# Side-chain replacements in a nanobody against a bacterial cupin

Target, a bacterial cupin or one domain of it: MRITRKGEFPGFPGSPDNFTGDVTFTDIYMTDEPGRIVGGTVKFSAGARTHWHSHPFGQILIVTEGTGWTQCEGQERVEINEGDIITCPSDIRHWHGATSATGMTHIAVAEGIDGAYADWQEPVTDEQYLN

Starting nanobody (VHH, 121 residues): EVQLVESGGGLVQAGGFLRLSCELRGSSFSFYKDAWFRQAPGKEREFVAGMLSNGATTEFVKGRFTISRDNAKSTVYLQMSSLKPEDTAIYFCARAFGLFNNFHEVEFPYWGRGTQVTVSS

Here is the predicted structure of the unmutated complex.
């Protein structure tokens, strides 16, 4: 059994290769081999969001603080709030982040195989984000 | 606790070769990336070579430096050949969670203390 204590993980900023705006990973977690579960606690400042991306085995988001937006390609942007659990289907392009007015923090959990859990793609434009 | 210990540094003549080793303890993550960085006196730390958990590699000093890993020994290597005086630096190994396929220094929370490599002319 491994326990990561609060504050033990130093964290790091999200790269502009994958995120727009100020994003911080405050925790990372995963199963050991042969497990395939990977996750992180991600803090988005107002206006910040992921690029478009997909997961071969889907993704679960759990909003722990604040209010955000998420959108699957081909559907409307929807608001997500503290306590919400979002199940994103496999191989569907989506994005998620904070609203333009407030920050948001969520847990994200996905499965991977052979080191691949996500396919990261182009930025979400301001027009797409603000809808 | 994740611990990284580099070894294999030292003094070597130009044109020579060295193999650096990095023993990784307390790290059995399913998704990780390992990298070597170096810092010459008065310069910023720079990326040298990296390897994703699936074995894919990126090597900045192509043709001269090669990263490899022995999972049974929990050890990452940097094979350096055709060494030049400008390769003189402290070499650090680092491990990060393999969330992204880049090797940006800021994404690496776990670092070794470094090993000195000095290349004489």
């Amino acid at each position: 059994m491994r326990i990561t204590r609060k504050g033990e993980f130093p964290g790091f900023p999200g790269s502009p290769d994958n995120f727009t705006g100020d994003v911080t990973f405050t925790d990372i977690y995963m199963t050991d081999e042969p497990g395939r579960i990977v996750g992180g606690t991600v803090k988005f400042s107002a206006g910040a969001r992921t690029h478009w991306h997909s997961h071969p085995f889907g993704q679960i988001l759990i909003v722990t603080e604040g209010t955000g937006w998420t959108q699957c390609e081909g559907q409307e942007r929807v608001e997500i709030n503290e306590g919400d659990i979002i199940t994103c289907p496999s191989d569907i392009r989506h994005w998620h982040g904070a609203t333009s007015a407030t920050g948001m923090t969520h847990i994200a959990v996905a499965e991977g195989i052979d080191g691949a859990y996500a396919d990261w793609q182009e930025p979400v434009t301001d027009e797409q984000y603000l809808n | 606790e994740v611990q990284l210990v580099e070894s294999g540094g030292g003094l070597v003549q130009a044109g020579g070769f060295l193999r650096l080793s990095c023993e990784l303890r307390g790290s059995s993550f399913s998704f990780y990336k390992d990298a070597w960085f170096r810092q010459a006196p008065g310069k910023e730390r720079e990326f040298v070579a990296g390897m994703l958990s699936n074995g894919a590699t990126t090597e900045f000093v192509k043709g001269r430096f090669t990263i490899s890993r022995d999972n049974a020994k929990s050890t990452v290597y940097l094979q350096m050949s055709s060494l030049k005086p400008e390769d003189t630096a402290i070499y650090f190994c680092a491990r990060a969670f393999g969330l992204f396929n880049n090797f940006h220094e800021v994404e690496f929370p776990y670092w070794g203390r470094g090993t000195q490599v000095t290349v004489s002319s």

The site comprised a largely hydrophobic strand surface (target F25, I28, M30, V38 and W120) and neighbouring loops, including F9–F19 and T31–R36. The binder's CDR1 lay near M30 and the acidic D32 and E33, while CDR3 covered I28 and the aromatic residues. Numbering is sequential along each chain and follows no antibody scheme.

All structures, and all effects on binding, were computed rather than measured. Each candidate was made from and compared with the best design so far, called the reference.

## S27Y

Binder S27, in CDR1, had no steady target contact. With tyrosine there, predicted binding was about the same, and the reference was retained. The ring reached target R2, but this packing brought no evident benefit.

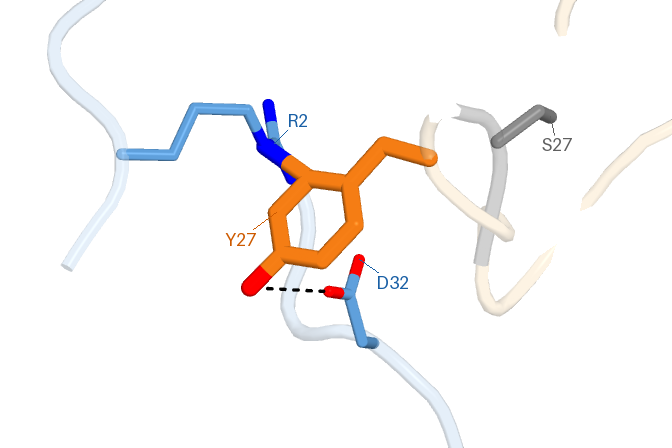
S27Y near target R2 and D32, with the old side chain gray, the new one orange and target residues blue. Here and below, any dashes link polar atoms that lie close in one sampled model; some don't hold up in repeat predictions, and the text doesn't count them.

## S30R and F97P

In CDR1, S30 hydrogen-bonded to target D32 and the backbone of T31, E33 and G35; in CDR3, F97 packed against F9, I28 and M30. The modelled interface improved, and this candidate became the reference.

R30 lay along target E33 and P34 and bonded to the backbone of P34 and G35, placing a positive charge beside an acidic loop. P97 contacted F9, F12 and I28 and may have stiffened CDR3. Binder F29 and Y110 also gained packing on F9, although F31 and L99 lost some contacts. Neither replacement could be credited separately.

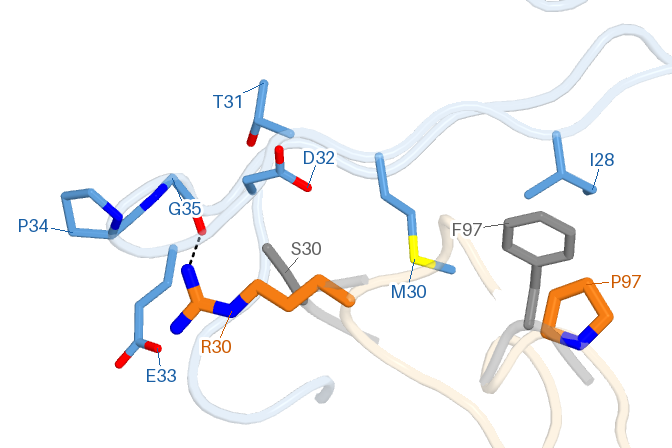
S30R and F97P with target I28 and M30–G35.

## F100W

Binder F100, in CDR3, sat against target N18, F19, F25 and W120. Tryptophan left predicted binding essentially unchanged and was not adopted. It kept those partners and added F12 and S15, suggesting that the pocket accepted a larger ring but was already well served by phenylalanine.

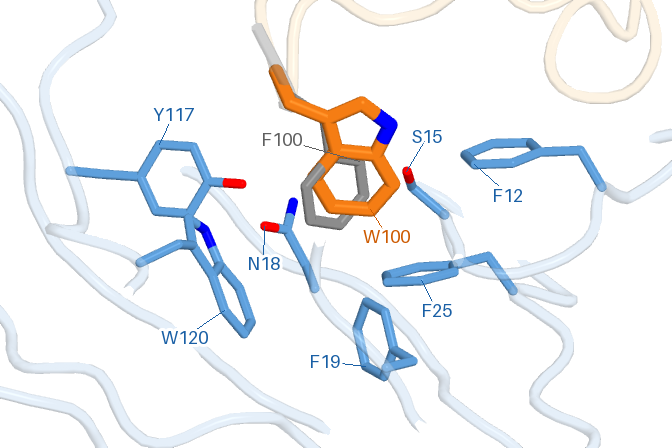
F100W among target F12, S15, N18, F19, F25, Y117 and W120.

## L99R and E107D

Within CDR3, L99 touched target I28, M30 and Y117, with a backbone hydrogen bond to Y117, and E107 rested on F12. Predicted binding was far weaker, so both replacements were discarded. The candidate could not be placed reliably on the target, leaving its contacts unknown. Arginine may have brought charge into a hydrophobic patch, and the shorter aspartate may have fallen short of F12.

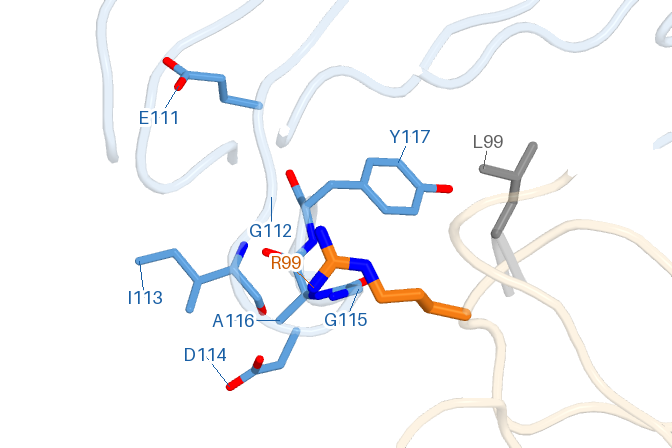
L99R, with the variant laid onto the earlier design's pose, beside target E111–Y117.

## S27Y with R30 and P97 present

Binder S27 still lacked a steady partner when tyrosine was tried again. This time predicted binding was stronger, and Y27 entered the reference. It both packed on and hydrogen-bonded to target R2, while binder L99 regained F25. The intervening replacements may have positioned CDR1 more suitably for the tyrosine.

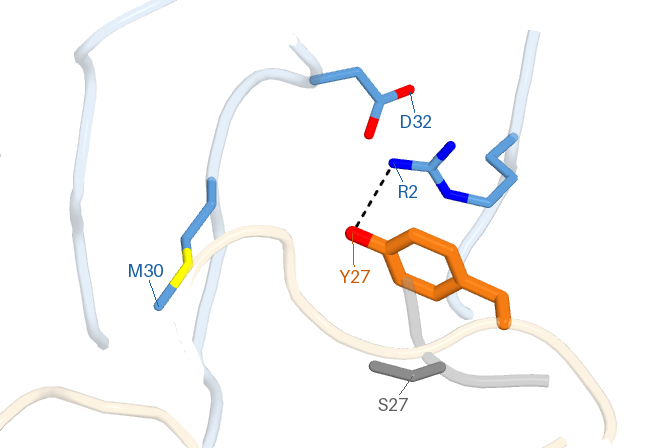
S27Y with target R2, M30 and D32.

## L99I and V106M

Binder L99 packed on target F25, I28 and Y117, also bonding to Y117 through the backbone, whereas V106, further along CDR3, touched only P13. The pair improved the modelled interface and was carried forward.

I99 gave up Y117 but contacted F12, F25 and I28, a hydrophobic setting suited to its branched side chain. The longer, flexible M106 extended across P13, S15 and P16. Either change could have supplied the gain.

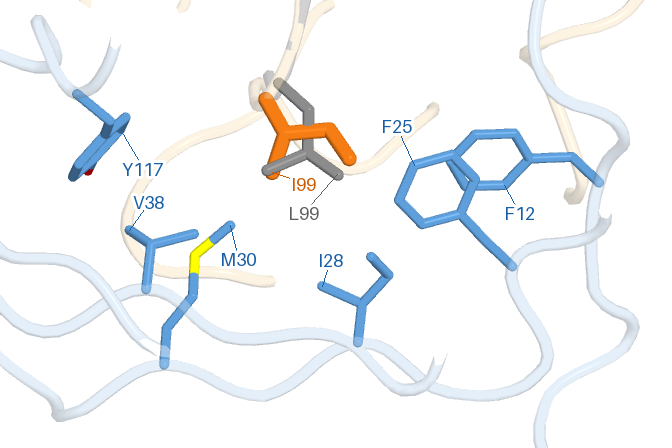
L99I with target F12, F25, I28, M30, V38 and Y117.

## A56K

Binder A56, in CDR2, made no lasting contact with the target. Lysine made no appreciable difference to predicted binding, and alanine stayed. K56 likewise found no partner, probably because it lay outside the interface.

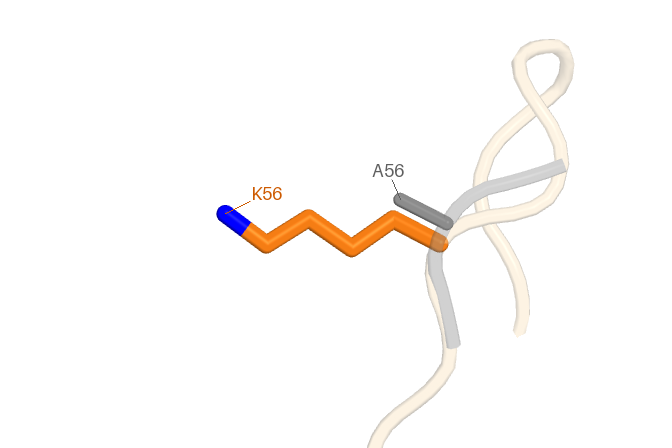
A56K, with no target residue close enough to be drawn.

## G98T and F100M

In CDR3, G98 only grazed target M30, while F100 occupied the pocket of N18, F19, F25 and W120. The modelled interface deteriorated, and the reference stood.

T98 merely brushed M30 and G115. M100 kept N18 and W120 but lost both phenylalanines, and binder P97 and I99 lost F12. Since tryptophan had been tolerated, losing the ring was a plausible cause, though threonine might also have distorted the loop.

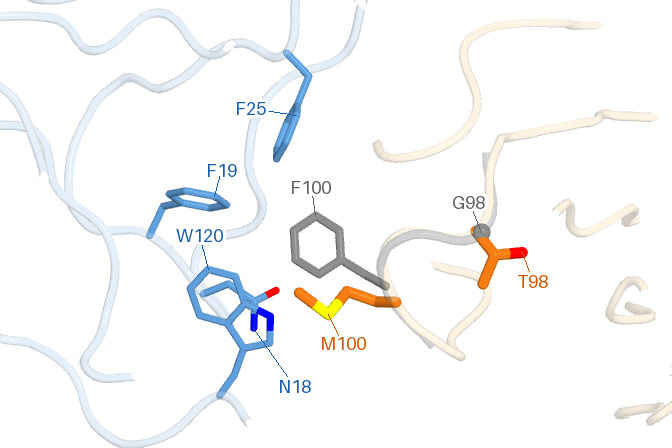
F100M and G98T with target N18, F19, F25 and W120.

## N101P

Binder N101 followed F100 in CDR3 but had no steady contact itself. Predicted binding held level with proline, which was not kept. P101 also stayed clear of the target, and the loop apparently accommodated its restricted backbone.

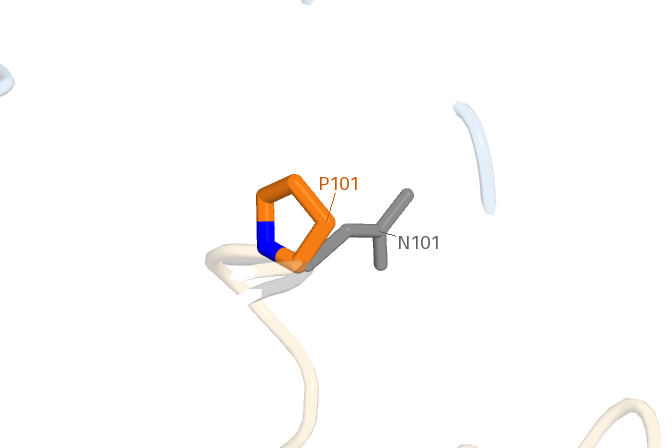
N101P, with no target residue near enough to be shown.

## Y110K

Binder Y110, at the end of CDR3, packed on target F9 and P10. With lysine, predicted binding became much weaker, and the candidate was dropped. No dependable binding pose emerged. A flexible, charged side chain was presumably a poor substitute for a flat ring against phenylalanine and proline.

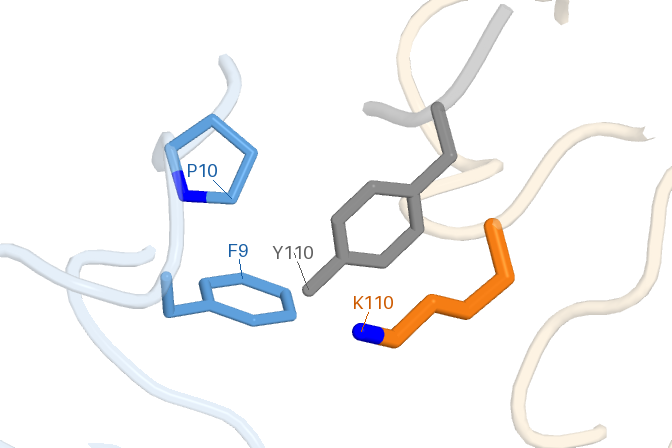
Y110K beside target F9 and P10.

## F31L and A96G

Binder F31, in CDR1, contacted target M30, V38 and G115; A96, in CDR3, had no steady partner. The modelled interface was comparable to that of the reference, which remained in place.

L31 kept only M30, G96 made no contact, and binder I99 lost F12. Binder R30, however, gained backbone hydrogen bonds to T31 and R36, which may have offset the reduced packing.

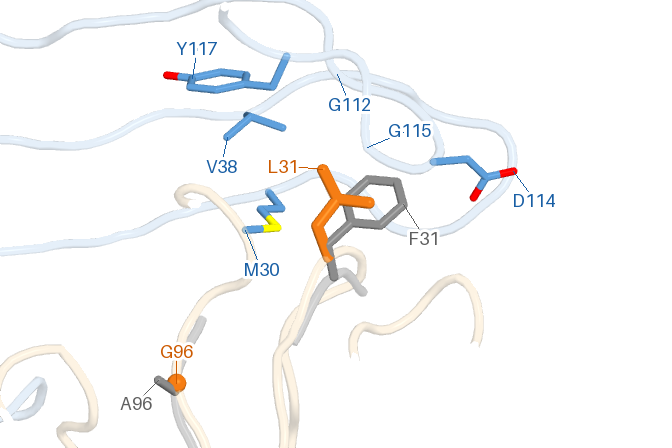
F31L and A96G with target M30, V38, G112, D114, G115 and Y117.

## R30D and F31L

Binder R30 ran along target M30 and D32–P34, bonding to the backbone of P34 and G35, and F31 touched M30, V38 and G115. Weaker predicted binding ruled this pair out.

D30 bonded to the E33 backbone but placed its negative charge near target D32, while L31 retained M30 and G115. Because F31L had been tolerated alongside A96G, repulsion and lost reach at position 30 seemed the likelier explanation.

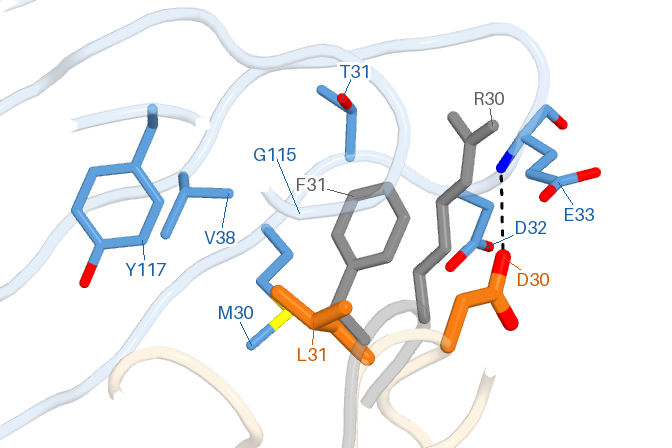
R30D and F31L with target M30–E33, V38, G115 and Y117.

## R30G

Here R30, with its packing and hydrogen bonds along the target's M30–G35 stretch, was replaced alone. The modelled interface deteriorated sharply, and arginine was retained. G30 made only glancing contact with M30, T31 and D32. Serine, arginine and aspartate had all hydrogen-bonded to this loop, so glycine probably removed an anchor, and may also have loosened CDR1.

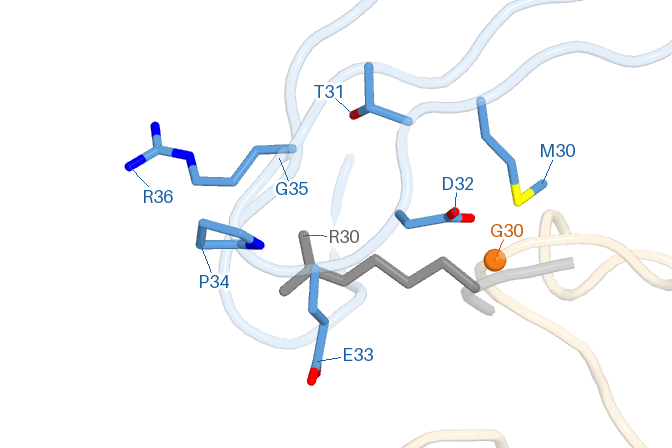
R30G beside target M30–R36.

## N101P and H104Y

In CDR3, N101 had no steady partner, and H104 packed on and hydrogen-bonded to target D17. Predicted binding scarcely changed, and neither replacement was adopted.

P101 again made no contact. Y104 preserved the D17 bond and added packing on S15, apparently filling the histidine's role. Several contacts elsewhere lapsed without a net cost, including the hydrogen bond from binder Y27 to R2.

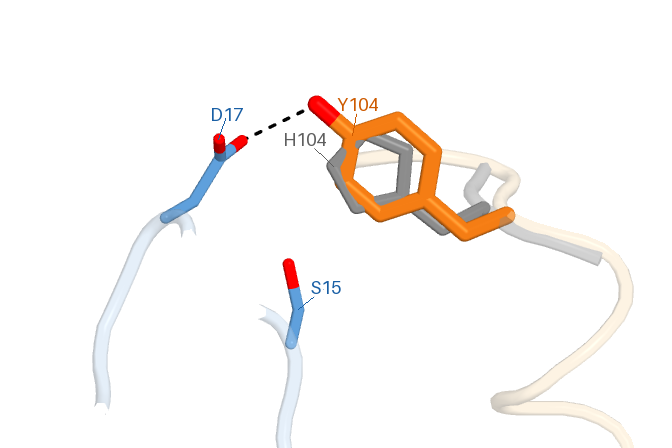
H104Y with target S15 and D17.

## M106G and Y110L

Binder M106 covered target P13, S15 and P16, and Y110 covered F9 and P10. This combination gave far weaker predicted binding and was set aside.

G106 only skimmed F12 and P13, and L110 had no steady contact. New contacts from binder E107 to S15 did not compensate. Both replacements stripped packing from the same target loop; their shares were unresolved, although the result agreed with Y110K in suggesting that the ring mattered.

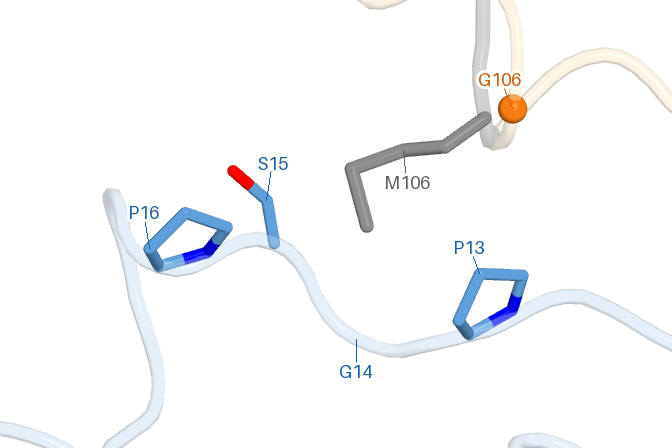
M106G beside target P13–P16.

## The resulting design and the target's preferences

The best design carried S27Y, S30R, F97P, L99I and V106M. Its predicted binding was far stronger than that of the starting nanobody, and its interface was modelled with confidence.

Final sequence: EVQLVESGGGLVQAGGFLRLSCELRGYSFRFYKDAWFRQAPGKEREFVAGMLSNGATTEFVKGRFTISRDNAKSTVYLQMSSLKPEDTAIYFCARAPGIFNNFHEMEFPYWGRGTQVTVSS

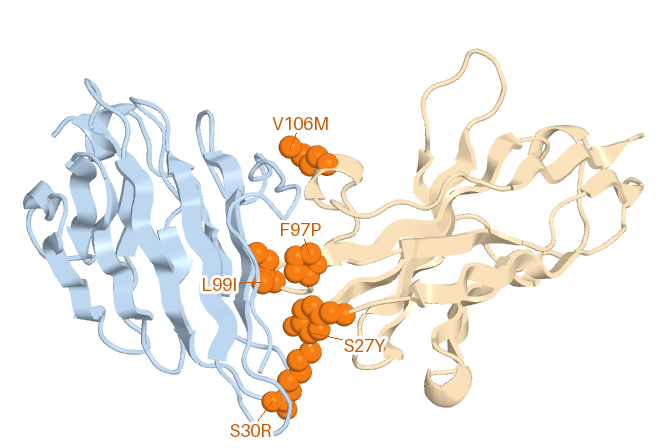
The final complex, with the target pale blue, the binder pale orange and side chains that differ from the start as orange spheres.

The predictions favored a hydrophobic CDR3 surface: P97 and I99 against target F12 and I28, an aromatic residue at binder position 100 among F19, F25 and W120, M106 along P13–P16, and Y110 on F9 and P10. Support for P97, I99 and M106 came only from paired replacements. In CDR1, they favored arginine at position 30 beside the acidic loop and, with R30 and P97 present, tyrosine at 27 against target R2. Binder position 104 accepted histidine or tyrosine as a partner for D17, while the replacements at 56 and 101 made little difference.

The clearest changes to avoid were glycine at binder position 30 and lysine at 110. Paired replacements also argued against aspartate at 30, charge at 99, loss of the ring at 100 or 110, and shortened side chains at 106 or 107.